Reshaping a nanobody against an FHA domain

On an FHA domain-containing protein from Armatimonadota, strands and loops form a surface where aromatic rings sit among asparagines and charged side chains. Our binder, a nanobody, covers this patch and at the outset also touches the target's acidic N-terminal stretch. All structures and binding outcomes here are computed, with nothing measured at the bench.

The target sequence: MVENDELKGTELEGEDQVEDAPNDGDDEEVECPEADVDAEDSVDEGGPPTARLVLKRNGVETDMTFEFRPPATVGRFDPTVGPVDVDLASLDEAQYISRKHARITLSEEGWLLEDLGSSNGSYVLRGDFERVESSPLVDGDEVAFGNARFVFRVSES

The starting nanobody: QVQLVESGGGLVQPGGSLRLSCAASRSLSSFFLVGWYRQAPGKERESVASHLISGSTYYADSVKGRFTISRDNAKNTVYLQMNSLKPEDTAVYYCTTRDMGGKERSWGQGTQVTVSS

Computed backbone of the complex, before any changes:
Amino acid sequence: MVENDELKGTELEGEDQVEDAPNDGDDEEVECPEADVDAEDSVDEGGPPTARLVLKRNGVETDMTFEFRPPATVGRFDPTVGPVDVDLASLDEAQYISRKHARITLSEEGWLLEDLGSSNGSYVLRGDFERVESSPLVDGDEVAFGNARFVFRVSES
Amino acid sequence: QVQLVESGGGLVQPGGSLRLSCAASRSLSSFFLVGWYRQAPGKERESVASHLISGSTYYADSVKGRFTISRDNAKNTVYLQMNSLKPEDTAVYYCTTRDMGGKERSWGQGTQVTVSS
Repeated sequence: MVENDELKGTELEGEDQVEDAPNDGDDEEVECPEADVDAEDSVDEGGPPTARLVLKRNGVETDMTFEFRPPATVGRFDPTVGPVDVDLASLDEAQYISRKHARITLSEEGWLLEDLGSSNGSYVLRGDFERVESSPLVDGDEVAFGNARFVFRVSES
Repeated sequence: QVQLVESGGGLVQPGGSLRLSCAASRSLSSFFLVGWYRQAPGKERESVASHLISGSTYYADSVKGRFTISRDNAKNTVYLQMNSLKPEDTAVYYCTTRDMGGKERSWGQGTQVTVSS
């Protein structure tokens, strides 16, 4: 198949093998010293999901949805690191997602997104995408983990 | 969608310098990645340098230490400073972007760089 820019033998799609950035973001923070900071997850009693991340690609919400209850870790599952509540490993975008990327929690003050030291950052759309260490979330906010973009939605609404 | 206009190419002697510019029609903070590719005659287009929204930069081995990518968000412009140019750097250089959450790249039309004595 030919591309529209006359490069017949060249793959110019976003999945070309030269993504400009080696996938080394996961390895720089292989030391997950705060693996213990997720101890609260061990007391999860179960129950229906109360929120979800809806994958958005090319400006359009897809039907790929990741449901969860707070507190929830977000990342790319790796057995050497431990479980994550929202496992993004199957996404094409996973190469830019850390194994322990972010955490979404709920308190009396509302929902909170916290980056867990990810290599490629966590972002919230506030006019433009802004990199955050932590940020409140409300239903309908758009977030990104690396290049994986989502709409955050609360089920009780 | 996004329009990308490169400038700054030209003829330069080995060891010389050029600075390429790429003006984007949208805020650079809407892109996950901005960067430069090049294509020499008879060769496949190859990555040269990229600047991720995270602030990370990446360079092809053949240009590390000689080329520097930078950006000016106020002017929506991406730069490629090329120093210590060699004849093998001769190519058409293309500015490229990828939107946050997008899979496809947008491309400029290219600017020719020729390094020749």

Numbering runs sequentially along each chain, not by an antibody scheme. Each step mutates the current lead, the best nanobody so far, in its binding loops: CDR1, CDR2 and CDR3.

The first step pairs Y58H in CDR2 with R98E in CDR3. The binder's Tyr58 rests on target Ala21 and Pro22, while its Arg98 grazes target Asn147. Is this variant a stronger or weaker binder? Stronger, by prediction, and it becomes the current lead. Glu98 hydrogen-bonds to Asn147, while His58 has no steady partner. The pose shifts, bringing binder Leu52 onto target Tyr96 and shedding some contacts with target Asp20. Either mutation could be responsible.

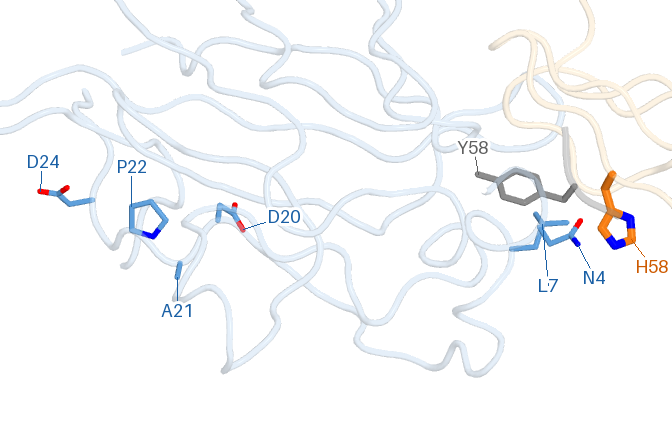
Y58H near target Ala21 and Pro22, with the old side chain gray, the new one orange and target residues blue. Each close-up shows one of several predicted models, with close polar atoms joined by dashes; a bond that most other predictions lack is treated as absent in the text.

M100P and G101E alter CDR3. Met100 lies against target Tyr123, Phe129, Ala144 and Asn147, and Gly101 makes backbone hydrogen bonds with target Asn58 and Asn147. What is the expected outcome? Binding is likely much impaired. No reliable pose emerges. Proline may distort the loop and glutamate may crowd it, but their effects cannot be separated.

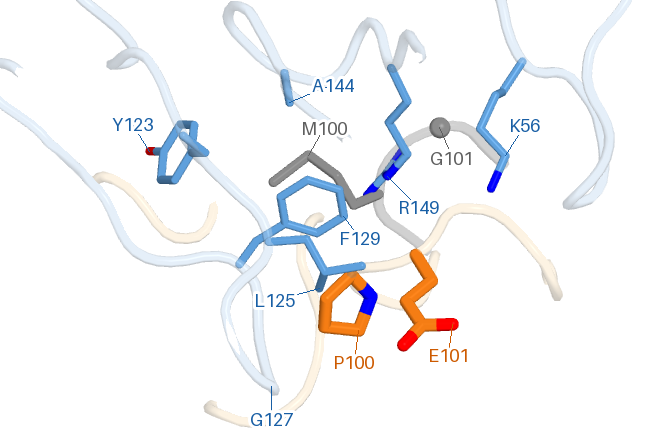
M100P and G101E beside target Tyr123, Phe129 and Ala144.

L52R replaces the CDR2 leucine touching target Tyr96. Does it improve the fit? No, predicted binding is about the same, and the lead stays. Arginine keeps the Tyr96 contact and hydrogen-bonds to target Asn120 in a shifted pose. The cost of confining a flexible, charged side chain may cancel that gain.

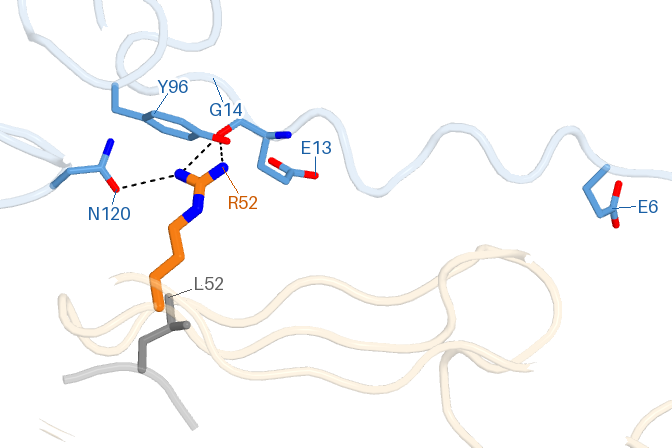
L52R with target Tyr96 and Asn120.

S27D changes a CDR1 serine that hydrogen-bonds to target Asp128, and L52M changes the leucine on target Tyr96. Is the pair deleterious? Yes, severely so in the prediction. Met52 still touches Tyr96, but Asp27 and binder Ser29 both lose Asp128. Trading a hydrogen bond for repulsion between two acids is a plausible cause.

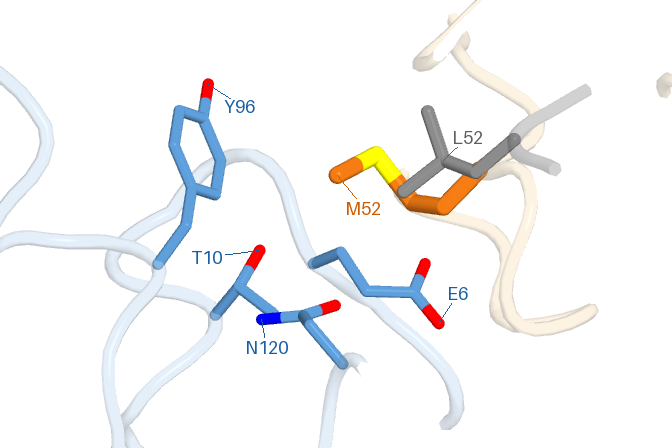
L52M beside target Tyr96 and Asn120.

Next come S54G and H58Y. In CDR2, Ser54 hydrogen-bonds to target Asn120 and, through its backbone, to target Arg131; His58 has no steady contact. How does recognition respond? It is predicted to suffer. Gly54 keeps only the backbone bond, the restored tyrosine finds no partner, and binder Leu52 leaves target Tyr96. The missing serine hydroxyl may contribute.

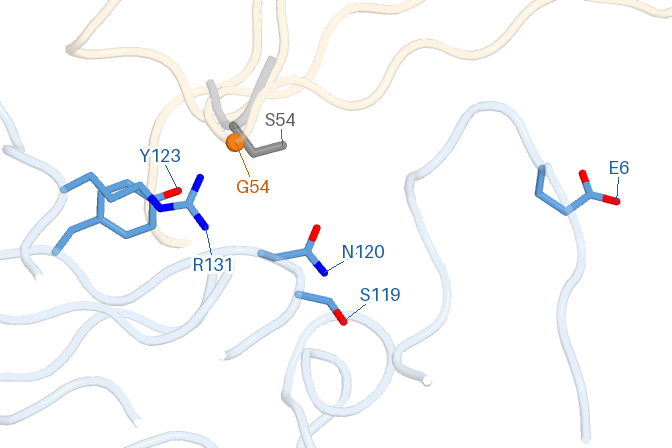
S54G near target Asn120 and Arg131.

F32H and H58V replace a CDR1 ring lying on target Tyr96, Gly146 and Asn147, and the unengaged histidine. Stronger or weaker than the current lead? Weaker, as modelled. His32 loses Gly146, Val58 makes no lasting contact, and CDR3 loses hydrogen bonds to target Asn147 and Arg149. A smaller, more polar ring probably fills this spot less well.

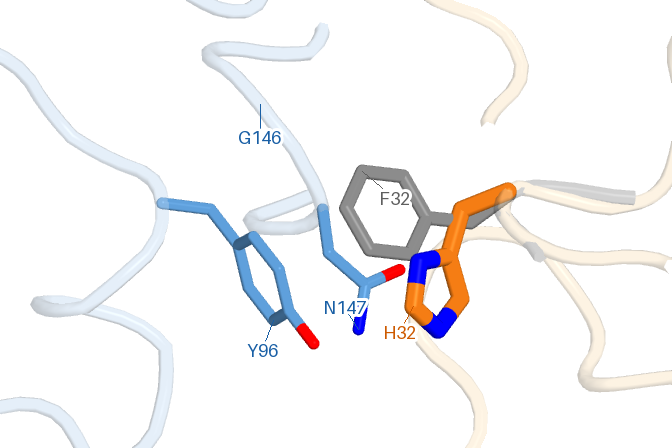
F32H with target Tyr96, Gly146 and Asn147.

L52Q and G101D change the leucine on target Tyr96 and the glycine bonded to the backbone of target Asn58 and Asn147. What should we expect? Binding is likely far poorer, and the nanobody cannot be placed with confidence. Glycine allows close backbone approaches, so a side chain at 101 is a reasonable suspect.

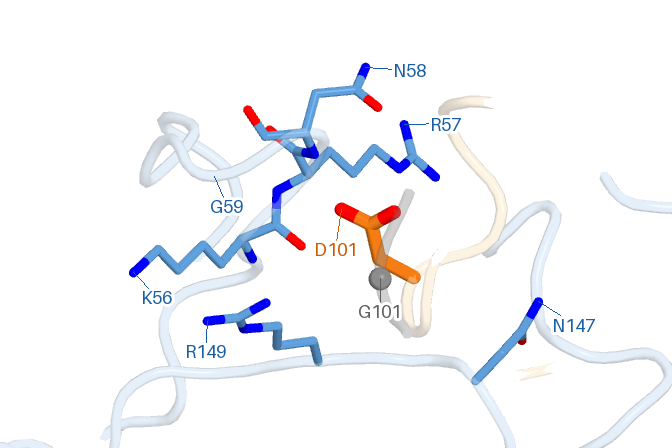
G101D, laid onto the earlier pose, near target Asn58 and Asn147.

G102D alters the next CDR3 glycine, which only brushes target Asn58. Does complementarity improve? No, predicted binding worsens. Asp102 settles against Asn58, and binder Lys103 adds packing with target Asp92, so the contacts do not explain the loss.

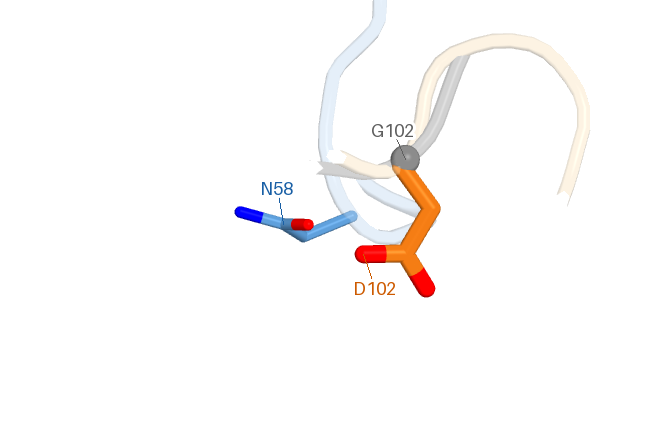
G102D beside target Asn58.

S27L replaces the serine bonded to target Asp128. Is it harmful to binding? Yes, the prediction is worse. Leucine cannot make that side-chain hydrogen bond and hardly reaches Asp128. Binder Ser29 bonds to it instead, apparently without compensating, and binder Met100 loses its backbone bond to target Arg149.

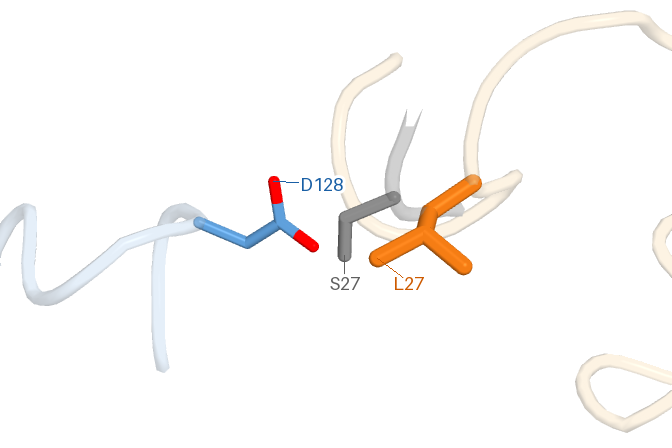
S27L next to target Asp128.

G101D and G102R replace both glycines, the first bonded to target Asn58 and Asn147, the second skimming Asn58. What happens to recognition? In the model it suffers badly, leaving no dependable pose. Two new side chains may be more than this tight turn can accommodate.

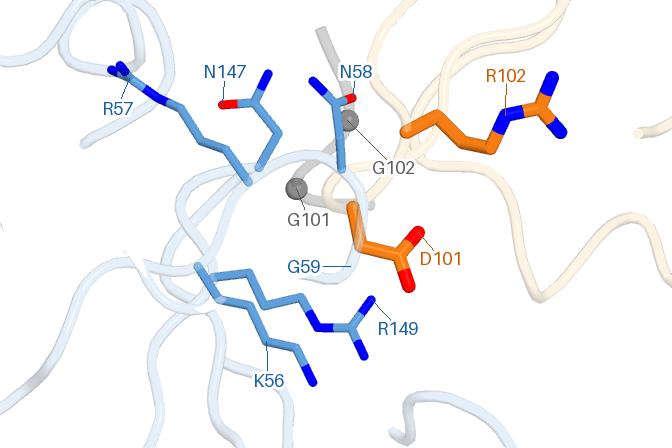
G101D and G102R, overlaid on the earlier pose, near target Asn58 and Asn147.

S29K changes a CDR1 serine that sits against target Asp128. Is the result a stronger or weaker binder? It is predicted to be stronger, and the mutation is carried forward. Lys29 keeps that contact and adds a salt bridge to target Glu130. Its length and positive charge seem well suited to this acidic edge.

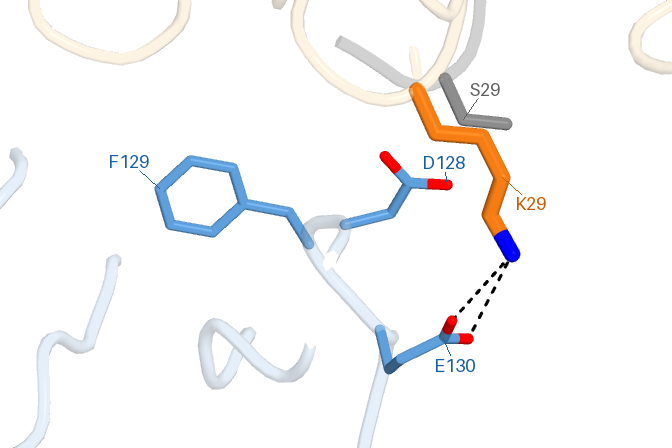
S29K with target Asp128, Phe129 and Glu130.

E98V removes the glutamate bonded to target Asn147, while G102D replaces a glycine in faint contact with target Asn58 and Asn147. What is the expected result? Binding is likely improved, and both mutations join the current lead.

The pose shifts and Val98 has no steady contact. Asp102 packs against Asn58, hydrogen-bonds to that residue's backbone and uses its own backbone to bond to Asn147. Binder Lys29 gains a backbone bond with target Phe129, although binder Gly101 loses its backbone-to-backbone pairings and binder Lys103 its bond to Asn58. G102D fared worse while Glu98 was present, so perhaps the loop prefers only one of these acids. Lys29 has also arrived since then, however, and E98V is untested alone.

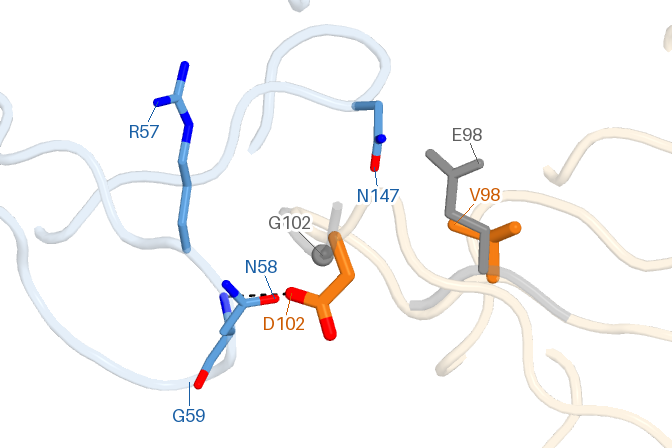
G102D and E98V near target Asn58 and Asn147.

G101L replaces the glycine whose backbone still makes a hydrogen bond to target Asn147. Does it improve the interface? No, computed binding worsens sharply, with no trustworthy pose. This single mutation points to glycine itself: variants with acidic and hydrophobic replacements all fare badly, suggesting a need for its small size or backbone freedom.

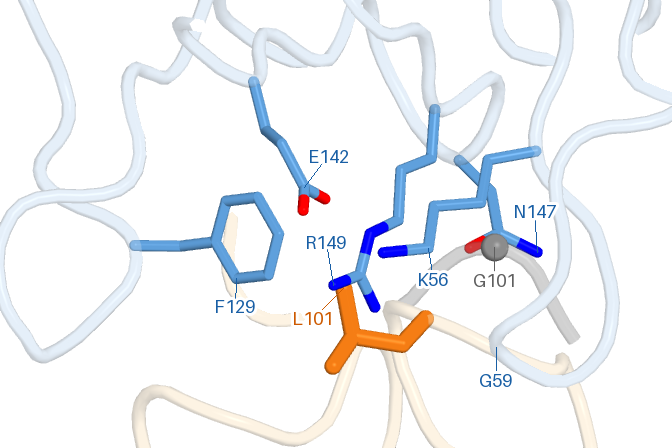
G101L, placed on the earlier pose, near target Lys56, Asn147 and Arg149.

M100L and D102Q change the methionine on target Tyr123, Phe129 and Ala144 and the aspartate bonded to target Asn58. Are they deleterious? Yes, the predicted loss is large. In a shifted pose, Leu100 loses Tyr123 and the backbone bond to target Arg149, while Gln102 touches Asn58 without bonding to it. Branched leucine may lack methionine's reach, and glutamine may be too long for aspartate's bond.

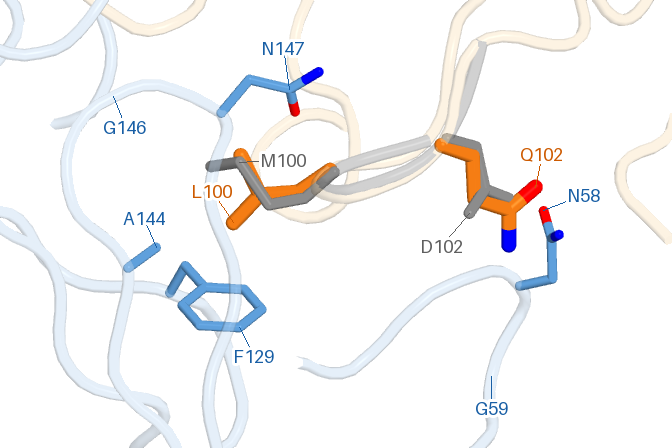
M100L and D102Q near target Asn58, Phe129 and Ala144, with the old binder laid onto the new pose.

K29S and K103R alter two lysines, which form salt bridges with target Glu130 and Asp92 respectively. How does recognition fare? It is expected to suffer greatly, and the placement becomes uncertain. Serine cannot keep the Glu130 bridge, but earlier leads managed with Ser29, so arginine's bulkier tip in CDR3 may also matter.

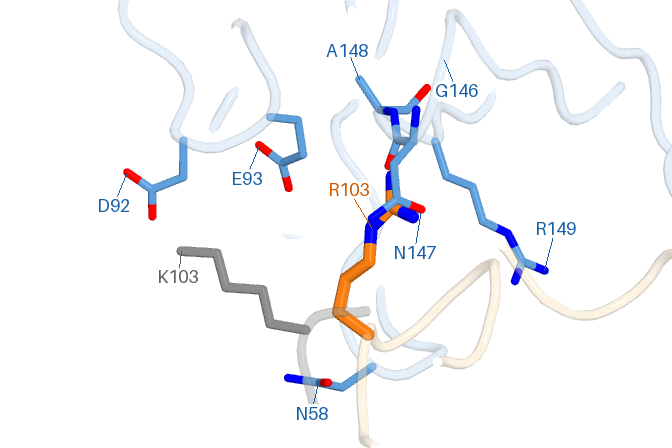
K103R, superimposed on the earlier pose, near target Asp92 and Glu93.

S27I and F32W replace the serine bonded to target Asp128 and the ring on target Tyr96, Gly146 and Asn147. Stronger or weaker? Far weaker, by prediction, with no well-defined pose. Isoleucine lacks the hydroxyl and tryptophan may be too bulky, though neither is isolated here.

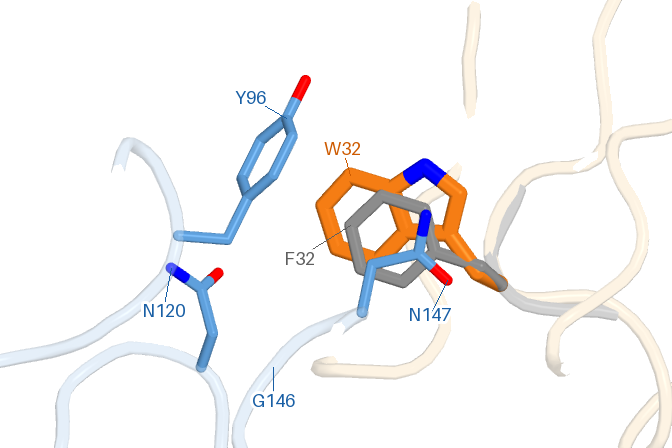
F32W, laid onto the earlier pose, beside target Tyr96, Gly146 and Asn147.

I53K changes the CDR2 isoleucine resting on target Tyr123. What is the forecast against the current lead? Binding is likely much impaired. The nanobody adopts a different pose in which Lys53 has no steady partner. Hydrophobic packing on that ring probably helps orient the binder.

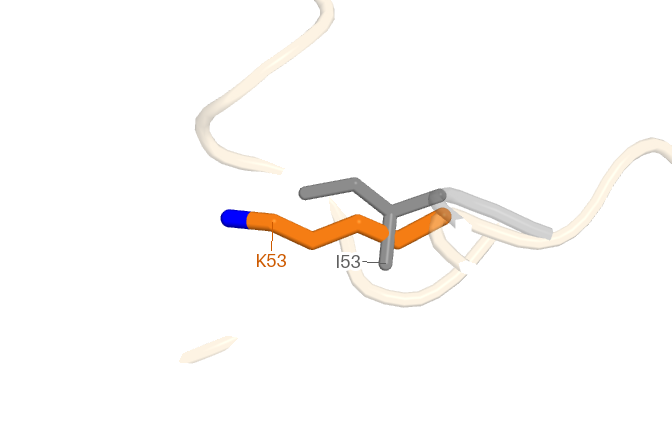
I53K, with the old binder laid onto the new pose.

L52I and S54G change a leucine that now just grazes target Asn120 and a serine that contacts both Asn120 and target Arg131. Do they improve complementarity? No, modelled binding is far worse, and there is no reliable pose to explain why. Both variants carrying Gly54 lose ground, hinting that serine steadies this loop, though each includes another mutation.

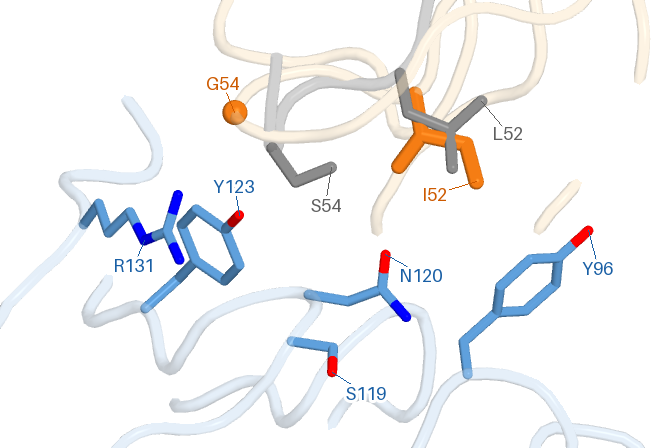
S54G and L52I, overlaid on the earlier pose, near target Tyr96, Asn120 and Arg131.

The best design overall carries S29K, Y58H, R98V (by way of glutamate) and G102D. Its interface is confidently modelled, and it is predicted to bind far better than the starting nanobody.

Its sequence: QVQLVESGGGLVQPGGSLRLSCAASRSLKSFFLVGWYRQAPGKERESVASHLISGSTHYADSVKGRFTISRDNAKNTVYLQMNSLKPEDTAVYYCTTVDMGDKERSWGQGTQVTVSS

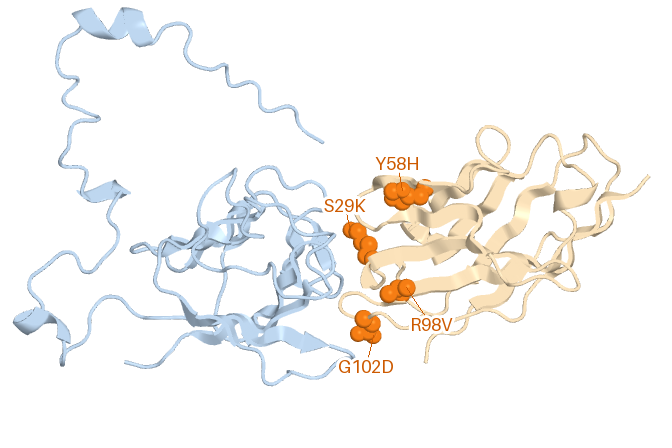
The final complex, with the target pale blue, the binder pale orange and side chains that differ from the start as orange spheres.

The predictions favor a binder that meets the target's aromatic rings with hydrophobic side chains: Phe32 on target Tyr96, Ile53 on target Tyr123, and Met100 across target Tyr123, Phe129 and Ala144. Around these, they favor small polar serines at 27 and 54, facing target Asp128 and Asn120, and lysines at 29 and 103, paired with target Glu130 and Asp92. Beside target Asn58 and Asn147, they prefer Gly101 followed by Asp102, the latter in the company of Val98.

The changes to avoid, on these predictions, are a side chain at binder position 101, lysine at 53, and an acidic or hydrophobic residue at 27. Even similar-looking replacements at 32, 100 and 103 appear risky, though that evidence comes only from paired mutations.